Mutational analysis of a minibinder against a Fusobacterium PucR domain protein

The surface covered by the binder was a largely helical face of the PucR C-terminal helix-turn-helix domain-containing protein from Fusobacterium, where leucine, isoleucine and phenylalanine side chains lay among polar and charged ones. Every structure and binding effect described here was predicted by computation, not measured.

Target sequence: MDLELLFLNLKKNAIENFKNKVLENISEKDFEEFSNILSVYEEENGSVIHAAEKLFMHKNTLQYKLNKIKRLSGYDPRNLKDFTILSLAFKLKNLE

Starting 84-residue minibinder: MSSAEEEFQVLLILAIGSNPDKFEELFSKMKKEFAEEMAKAKKEEEEEEEEEEEEEEEEEKIETAVQFAATRLLTKLLIALLLA

Here is the predicted structure of the unmutated complex.
């Protein structure tokens, strides 16, 4: 096995492991909803008020959904380090 | 076994190590894009000063915008390297 093929296999396995660690308790239906929420939250630079307006919901409803993401994934979107993990996992899953 | 943070670290090492020349190319592009995002954030700060927003809220908004710009560009870089 040459070095390039080794890295391709290691990358493939690492991507799946990472996605599974974040997404394993998130249903396909919830994934679609959460993906939209995280995208808008990122666009609005973490402003719950502006993101909720863009999502056509009350800010309390958006906070509930962000708490649900935290509960199901273990990562809080309002924490920037956790958001980076969430964003990468969701973007990688969307590319399948 | 491992946490998503540990798996993220593995992805980072593999992304950079598997294609170091592409990493250098994309990292240079990322630095340019980040400078553009910083210029945009500064322009928006000047416009909001004209609209008389509280200074402390404005500084927090700019810091948050900078942090999310870095996150967007980092994930973009990592995805490009991982799928190369």
């Amino acid at each position: 096995m040459d070095l390039e093929l080794l890295f391709l296999n290691l990358k493939k396995n690492a991507i799946e492991n990472f996605k599974n660690k974040v997404l394993e308790n998130i249903s396909e239906k919830d994934f679609e909803e959460f993906s939209n929420i995280l995208s808008v939250y990122e666009e609005e630079n973490g402003s719950v008020i502006h993101a909720a307006e863009k999502l056509f919901m009350h800010k309390n409803t958006l906070q509930y959904k962000l708490n649900k993401i935290k509960r199901l994934s273990g990562y809080d979107p309002r924490n920037l380090k956790d958001f980076t993990i969430l964003s990468l996992a969701f973007k990688l899953k969307n590319l399948e | 076994m491992s946490s998503a943070e540990e798996e993220f670290q593995v992805l980072l090492i593999l992304a950079i190590g598997s294609n170091p020349d592409k990493f250098e190319e994309l990292f240079s592009k990322m630095k340019k894009e980040f400078a553009e995002e910083m210029a945009k954030a500064k322009k928006e700060e000047e416009e909001e000063e004209e609209e008389e927003e509280e200074e402390e809220e404005e500084e927090e908004k700019i810091e948050t915008a900078v942090q999310f710009a870095a996150t967007r560009l980092l994930t973009k870089l990592l995805i490009a390297l991982l799928l190369a």

The binder's first helix lay along the target's Phe7 to Lys21 stretch and reached target Tyr75 and Ile85. Its third helix ran from target Glu42 and Asn45 across Phe83 and Leu88 to Lys11. All mutations were in the binder, and each mutant was compared with the parent sequence, meaning the best design up to that point.

1. Predicted affinity after Ser18Thr, Thr71Ile and Thr75Arg stood above that of the starting sequence. In helix 3, Arg75 traded threonine's hydrogen bond to target Lys91 for a salt bridge with target Glu42 and a hydrogen bond to Ser87, while lying against Leu88 and Lys91. Ile71 kept target Phe83 but gave up Thr84, and Thr18 kept target Phe7 but left Lys11. Arginine's reach and charge plausibly helped, although its share was not isolated. All three mutations entered the parent sequence.

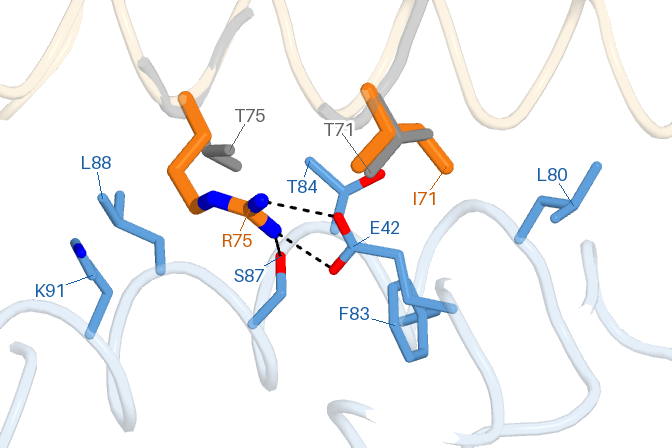
Thr75Arg and Thr71Ile near target Glu42, Phe83 and Ser87, with old side chains gray, new ones orange and target residues blue. These views use one predicted model apiece and draw its polar contacts as dashes; some don't hold up in repeat predictions, and the text doesn't count them.

2. The binder bearing Glu7Trp, Leu74Phe and Arg75Tyr was predicted to hold the target less well than the parent sequence. Tyr75 hydrogen-bonded to the backbone of target Phe83 and Thr84 but, being neutral, could not replace the salt bridge, a likely cost. Trp7 added contact with target Ala14, and position 74 remained marginal.

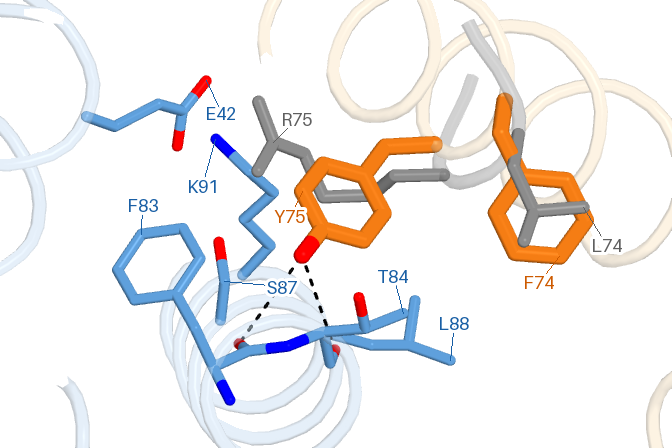
Arg75Tyr and Leu74Phe near target Glu42, Phe83, Thr84 and Ser87.

3. In silico, the affinity of the Glu5Pro mutant declined. Early in helix 1, proline retained glutamate's contact with target Ile85 and also met target Tyr75. These contacts did not explain the decline, which may have reflected proline's constrained backbone.

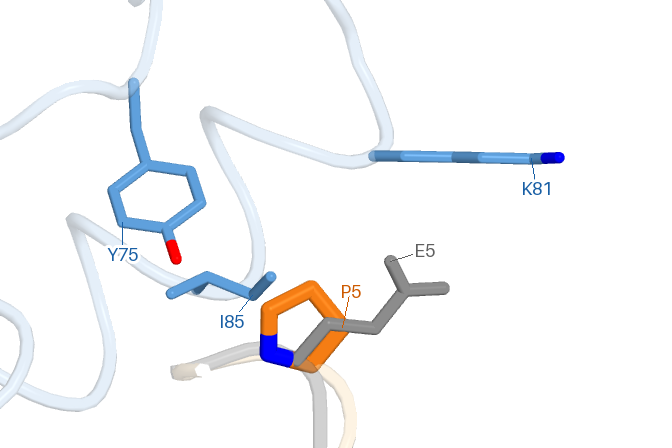
Glu5Pro beside target Tyr75 and Ile85.

4. Computed affinity after Gln67Ile, Phe68Arg and Leu74His fell far below that of the parent sequence, and the binder could not be placed reliably. In the parent, Gln67 touched target Leu80, while Phe68 lay among target Glu42, Asn45, Gly46, Leu80 and Phe83. Replacing this well-packed ring with a flexible, charged chain was a plausible cause.

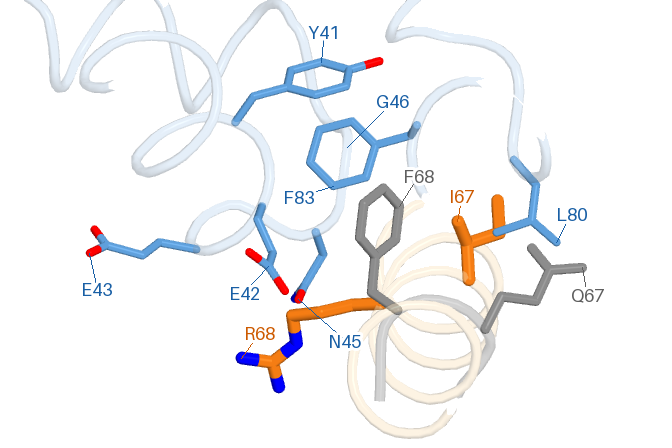
Phe68Arg and Gln67Ile near target Asn45, Gly46, Leu80 and Phe83.

5. With Leu14Ala, Leu81Val and Leu83Met, the binder was expected to attach far more weakly. Ala14 still met target Leu10 and Lys11, though with less nonpolar surface to offer. Val81 lost the backbone hydrogen bond to target Lys11, which passed to binder Leu82, and Met83 settled against target Leu95. These modest shifts did not clearly account for so large a loss.

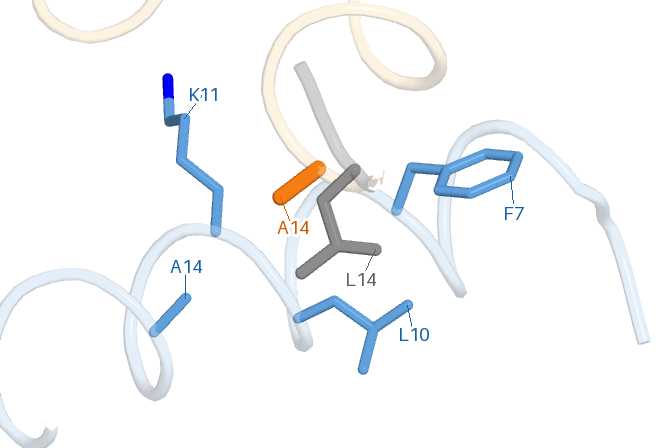
Leu14Ala near target Phe7, Leu10 and Lys11.

6. The modelled affinity of the Phe8Tyr, Phe68Ala, Leu82Trp mutant dropped steeply, and no dependable bound arrangement emerged. Alanine removed the ring that had met target Leu80 and Phe83. Tyr8 added a hydroxyl to a ring that had rested on target Phe18 and Leu88, and Trp82 added bulk near target Lys11 and Ile15. Any of the three could have been responsible.

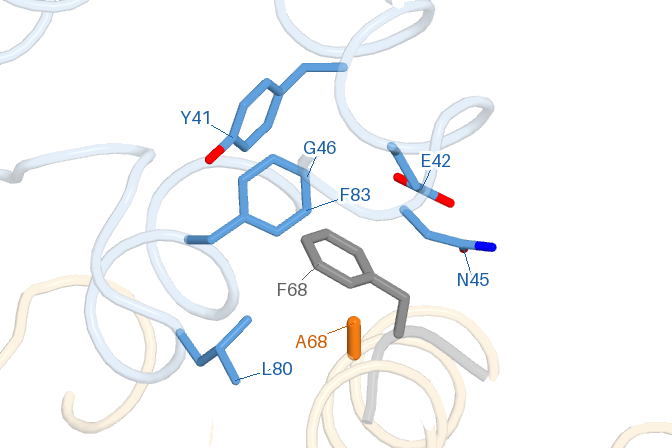
Phe68Ala near target Gly46, Leu80 and Phe83, with the mutant superimposed on the parent's pose.

7. Predicted affinity after Thr18Tyr, Arg72Ser and Ala84Asp lay below that of the parent sequence. Tyr18 met only target Phe7, as threonine had. The short Ser72 scarcely reached target Glu42, against which arginine had rested, and the terminal Asp84 made no lasting contact. Binder Leu14 also left target Leu10 and Lys11, so thinner packing in two places may have contributed.

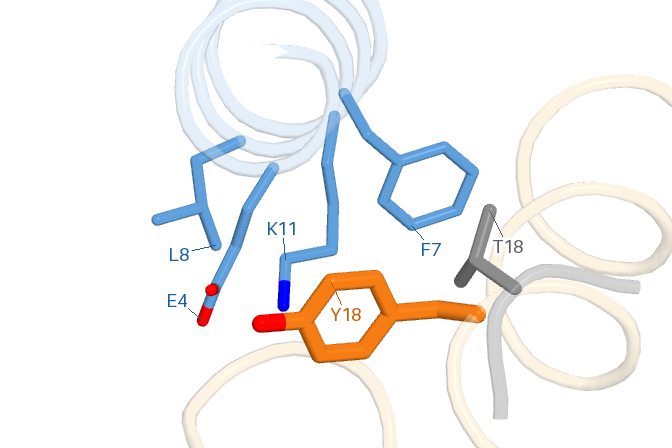
Thr18Tyr near target Phe7 and Lys11.

8. The binder carrying Leu14Asp, Phe68His and Ile79Met was predicted to bind far worse, and its position became uncertain. Aspartate put a charge where leucine had touched target Leu10 and Lys11, histidine made the ring at 68 smaller and more polar, and flexible methionine replaced an isoleucine lying on target Leu88, Lys91 and Leu95. Each could have weakened nonpolar packing.

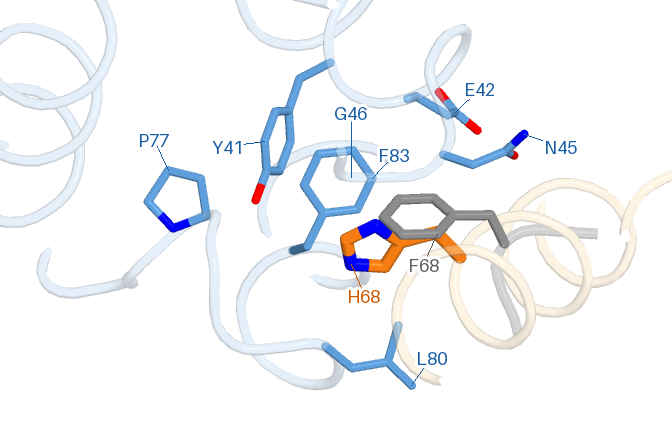
Phe68His among target Glu42, Asn45, Leu80 and Phe83.

9. In the calculations, the Glu7Lys, Ile71Leu, Leu82Phe mutant lost much affinity and had no trustworthy binding mode. Lys7 reversed the charge beside target Asn17 and Phe18, Leu71 shifted the branching of a side chain facing target Phe83, and Phe82 enlarged one near target Ile15. Their effects could not be separated.

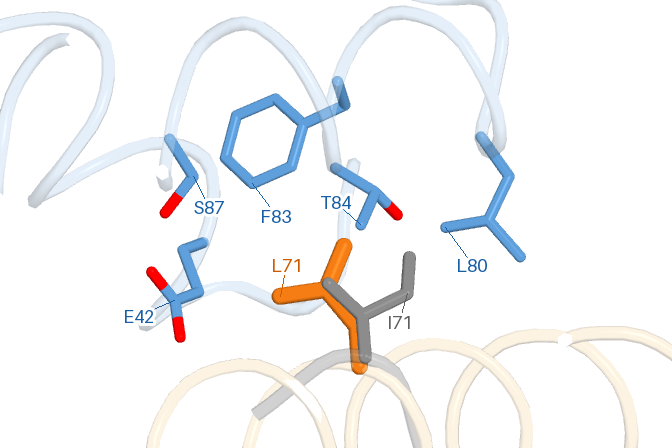
Ile71Leu near target Leu80, Phe83 and Thr84.

10. Computed affinity after Phe68Trp, Arg72Trp and Ile79Phe stood far below that of the parent sequence. No convincing complex was obtained. Three bulky rings had entered helix 3, where the former residues met target Phe83, Glu42 and Leu88, respectively. Crowding was a reasonable inference, since added nonpolar area helps only where there is room for it.

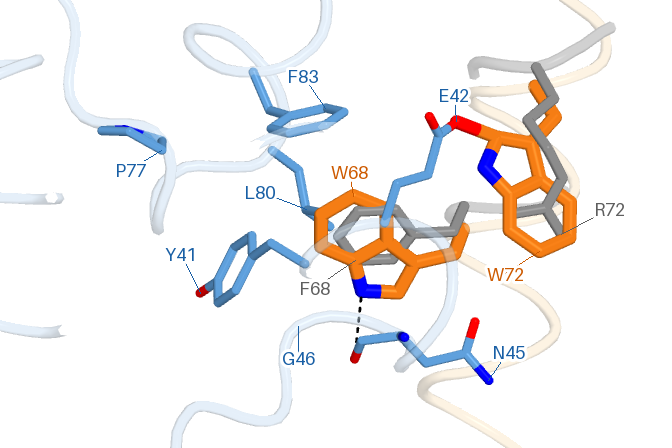
Phe68Trp and Arg72Trp near target Glu42, Asn45 and Phe83.

11. With Phe8Leu, Gly17Glu and Glu48Ile, the binder was expected to hold the target less firmly. Leu8 retained target Phe18 and Leu88 but no longer reached Thr84, and positions 17 and 48 stayed clear of the target. Binder Arg72 gained a salt bridge to target Glu42, while binder Arg75 lost its hydrogen bond to target Ser87. Leucine may have filled the site less fully than phenylalanine.

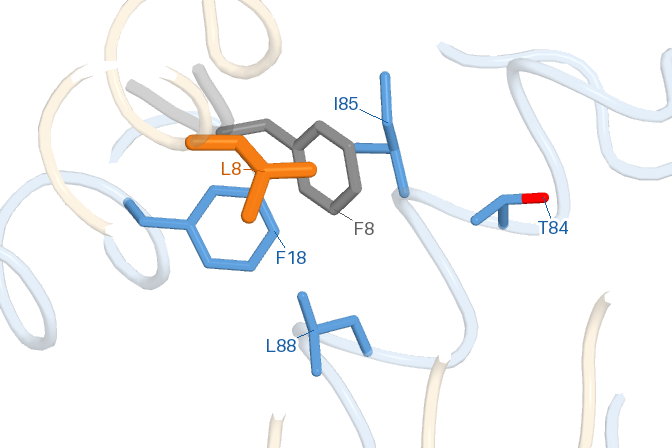
Phe8Leu near target Phe18, Thr84 and Leu88.

12. In silico, the Ser3Tyr mutant's affinity declined relative to the parent sequence. Serine in the N-terminal loop had brushed target Lys21 and Tyr75, and the larger ring only grazed Lys21. Binder Glu7 gained contact with that lysine, but binder Ser2 lost its backbone hydrogen bond to it, and binder Phe8 left target Thr84. Tyrosine apparently unsettled its neighbors without finding a site of its own.

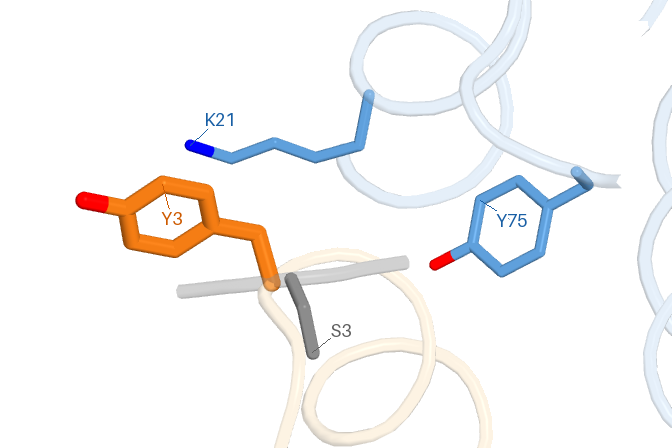
Ser3Tyr near target Lys21 and Tyr75.

13. Predicted affinity after Met1Ser rose above that of the parent sequence. Both methionine and serine made only glancing contact with target Lys21, so the contacts offered no explanation. A small polar residue may simply have suited the chain's end. Ser1 was carried forward.

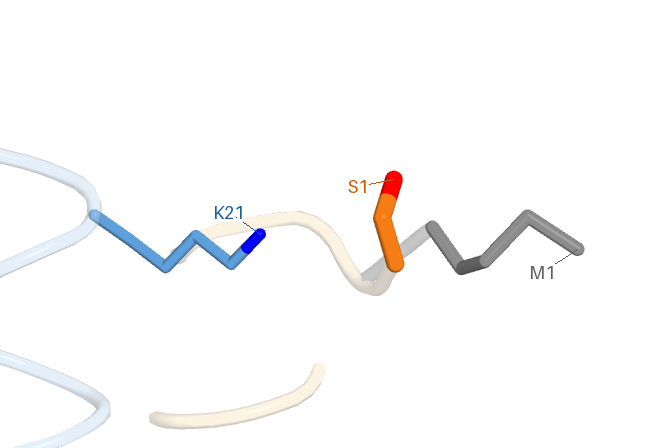
Met1Ser near target Lys21.

14. The binder bearing Leu11Ile was predicted to bind less well than the new parent sequence. In helix 1, leucine had met target Ala14, Ile15 and Phe18, whereas isoleucine missed Ile15. The backbone hydrogen bond from binder Leu81 to target Lys11 also disappeared. Because the two side chains are isomers, shape was the likely issue: isoleucine branches nearer the backbone and is less at home in a helix.

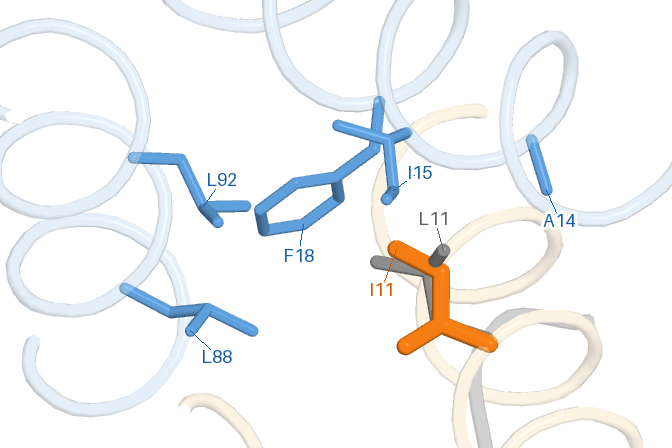
Leu11Ile near target Ala14, Ile15 and Phe18.

15. The modelled affinity of the Leu82Tyr mutant fell sharply. Near the end of helix 3, tyrosine met target Lys11 and Ile15 just as leucine had, but neighboring binder Leu81 lost its backbone hydrogen bond to that lysine. The ring may have been too bulky for this corner, a reading consistent with the earlier Trp82 and Phe82 mutants.

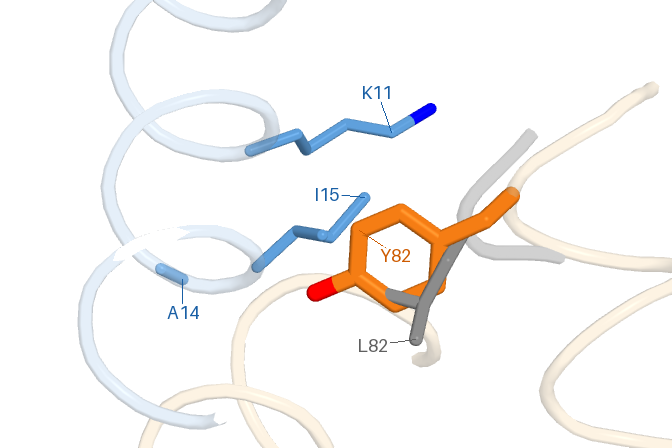
Leu82Tyr beside target Lys11, Ala14 and Ile15.

16. Computed affinity after Ile71His, Arg75His and Leu81Trp lay far below that of the parent sequence, with no well-defined placement of the binder. His71 brought a polar ring to where isoleucine had met target Phe83. His75, shorter than arginine and mostly neutral, was unlikely to preserve the salt bridge to target Glu42. Trp81 added bulk at the residue whose backbone had bonded to target Lys11.

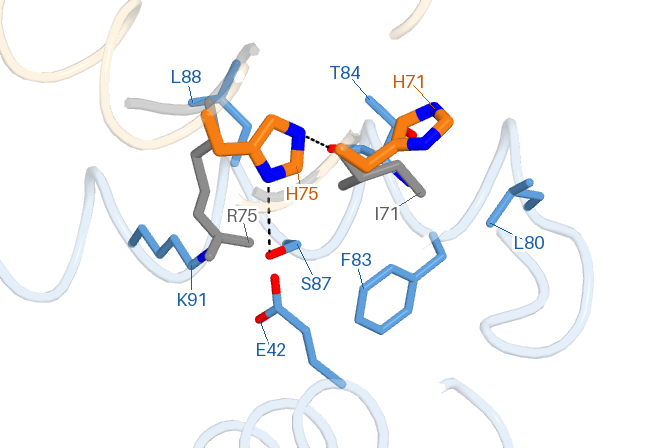
Arg75His and Ile71His near target Glu42, Phe83 and Ser87.

17. With Glu7Leu, Gly17Val and Glu58Val, the binder was expected to hold the target better than the parent sequence. Leu7 kept glutamate's contacts with target Asn17 and Phe18 and added Lys21, while binder Thr18 picked up target Lys11. Leucine plausibly suited the phenylalanine ring and the hydrocarbon part of Lys21. Neither valine made steady target contact, but indirect contributions could not be excluded. All three mutations were retained.

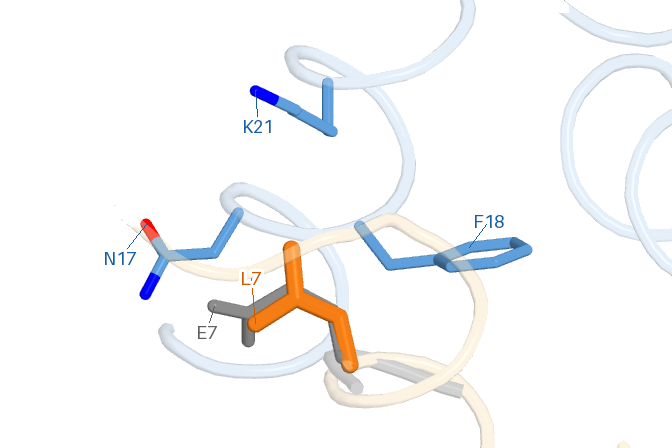
Glu7Leu near target Asn17, Phe18 and Lys21.

18. In the calculations, the Ser2Lys, Phe8Leu, Gln67Asn mutant had lower affinity than the updated parent sequence. Lys2 lost the backbone hydrogen bond to target Lys21 and placed a like charge near it. Leu8 kept only target Phe18, giving up Thr84 and Leu88, while Asn67 still touched target Leu80. Binder Leu81 also lost its bond to target Lys11, so several losses probably combined.

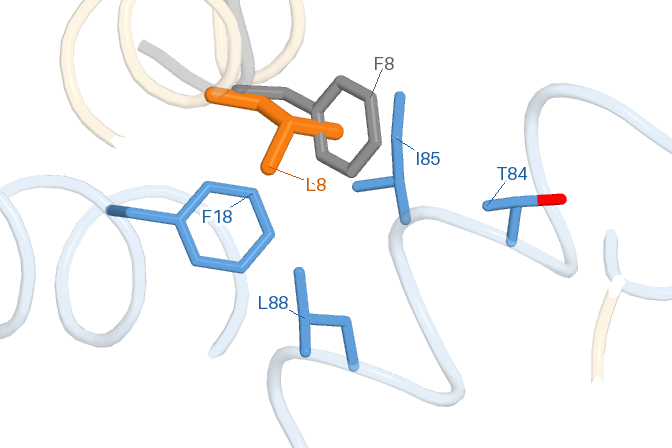
Phe8Leu near target Phe18, Thr84, Ile85 and Leu88.

19. Predicted affinity after Leu7Tyr, Phe8Leu and Arg72Ser stood below that of the parent sequence. Tyr7 met the same target residues as leucine. Leu8 again lost target Thr84 and Leu88, Ser72 hardly reached target Glu42, and the bond between binder Leu81 and target Lys11 was absent. The shorter side chains at 8 and 72 were the likelier causes.

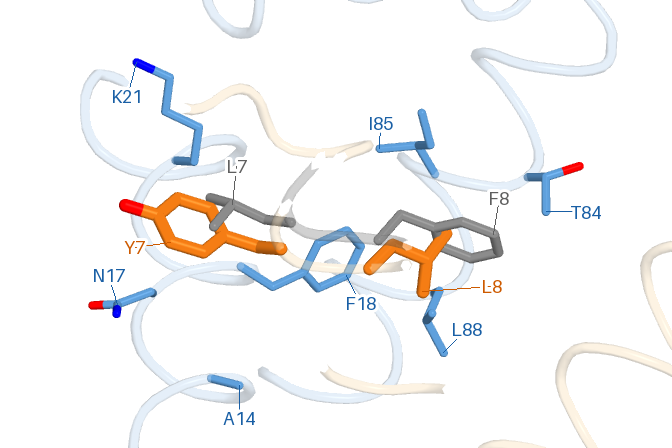
Leu7Tyr and Phe8Leu near target Asn17, Phe18, Lys21 and Leu88.

The best design overall was mutant 17, which carried Met1Ser, Glu7Leu, Gly17Val, Ser18Thr, Glu58Val, Thr71Ile and Thr75Arg. Its interface was modelled with confidence, and its predicted affinity was far above that of the starting design.

Final sequence: SSSAEELFQVLLILAIVTNPDKFEELFSKMKKEFAEEMAKAKKEEEEEEEEEEEEEEVEEKIETAVQFAAIRLLRKLLIALLLA

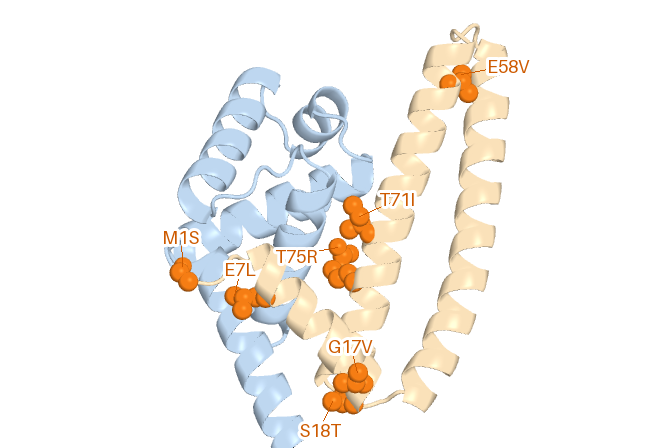
The whole final complex, with the target pale blue, the binder pale orange and side chains that differ from the start as orange spheres.

Against this target, the predictions favored closely fitted nonpolar side chains supported by a few polar links. In binder helix 1, they favored leucine at 7 beside target Phe18 and Lys21, phenylalanine at 8 spanning target Phe18, Thr84 and Leu88, and leucine at 11 reaching target Ile15. In helix 3, they favored phenylalanine at 68 and isoleucine at 71 against target Phe83, with isoleucine at 79 on target Leu88, Leu92 and Leu95. Long, positive arginines at binder positions 72 and 75 suited target Glu42, the second forming a salt bridge. Small serines suited the N-terminus, and backbone hydrogen bonds from binder Ser2 and Leu81 to target Lys21 and Lys11 accompanied every improved design.

The predictions disfavored proline at binder position 5, tyrosine at 3, isoleucine at 11 and, most strongly among the single mutations, tyrosine at 82. Every mutant that replaced Phe8, Phe68, Arg72 or Arg75 also fared worse, and all four lacking Phe68 lost a reliable pose. Those replacements always came with other mutations, so their individual costs remained inferred.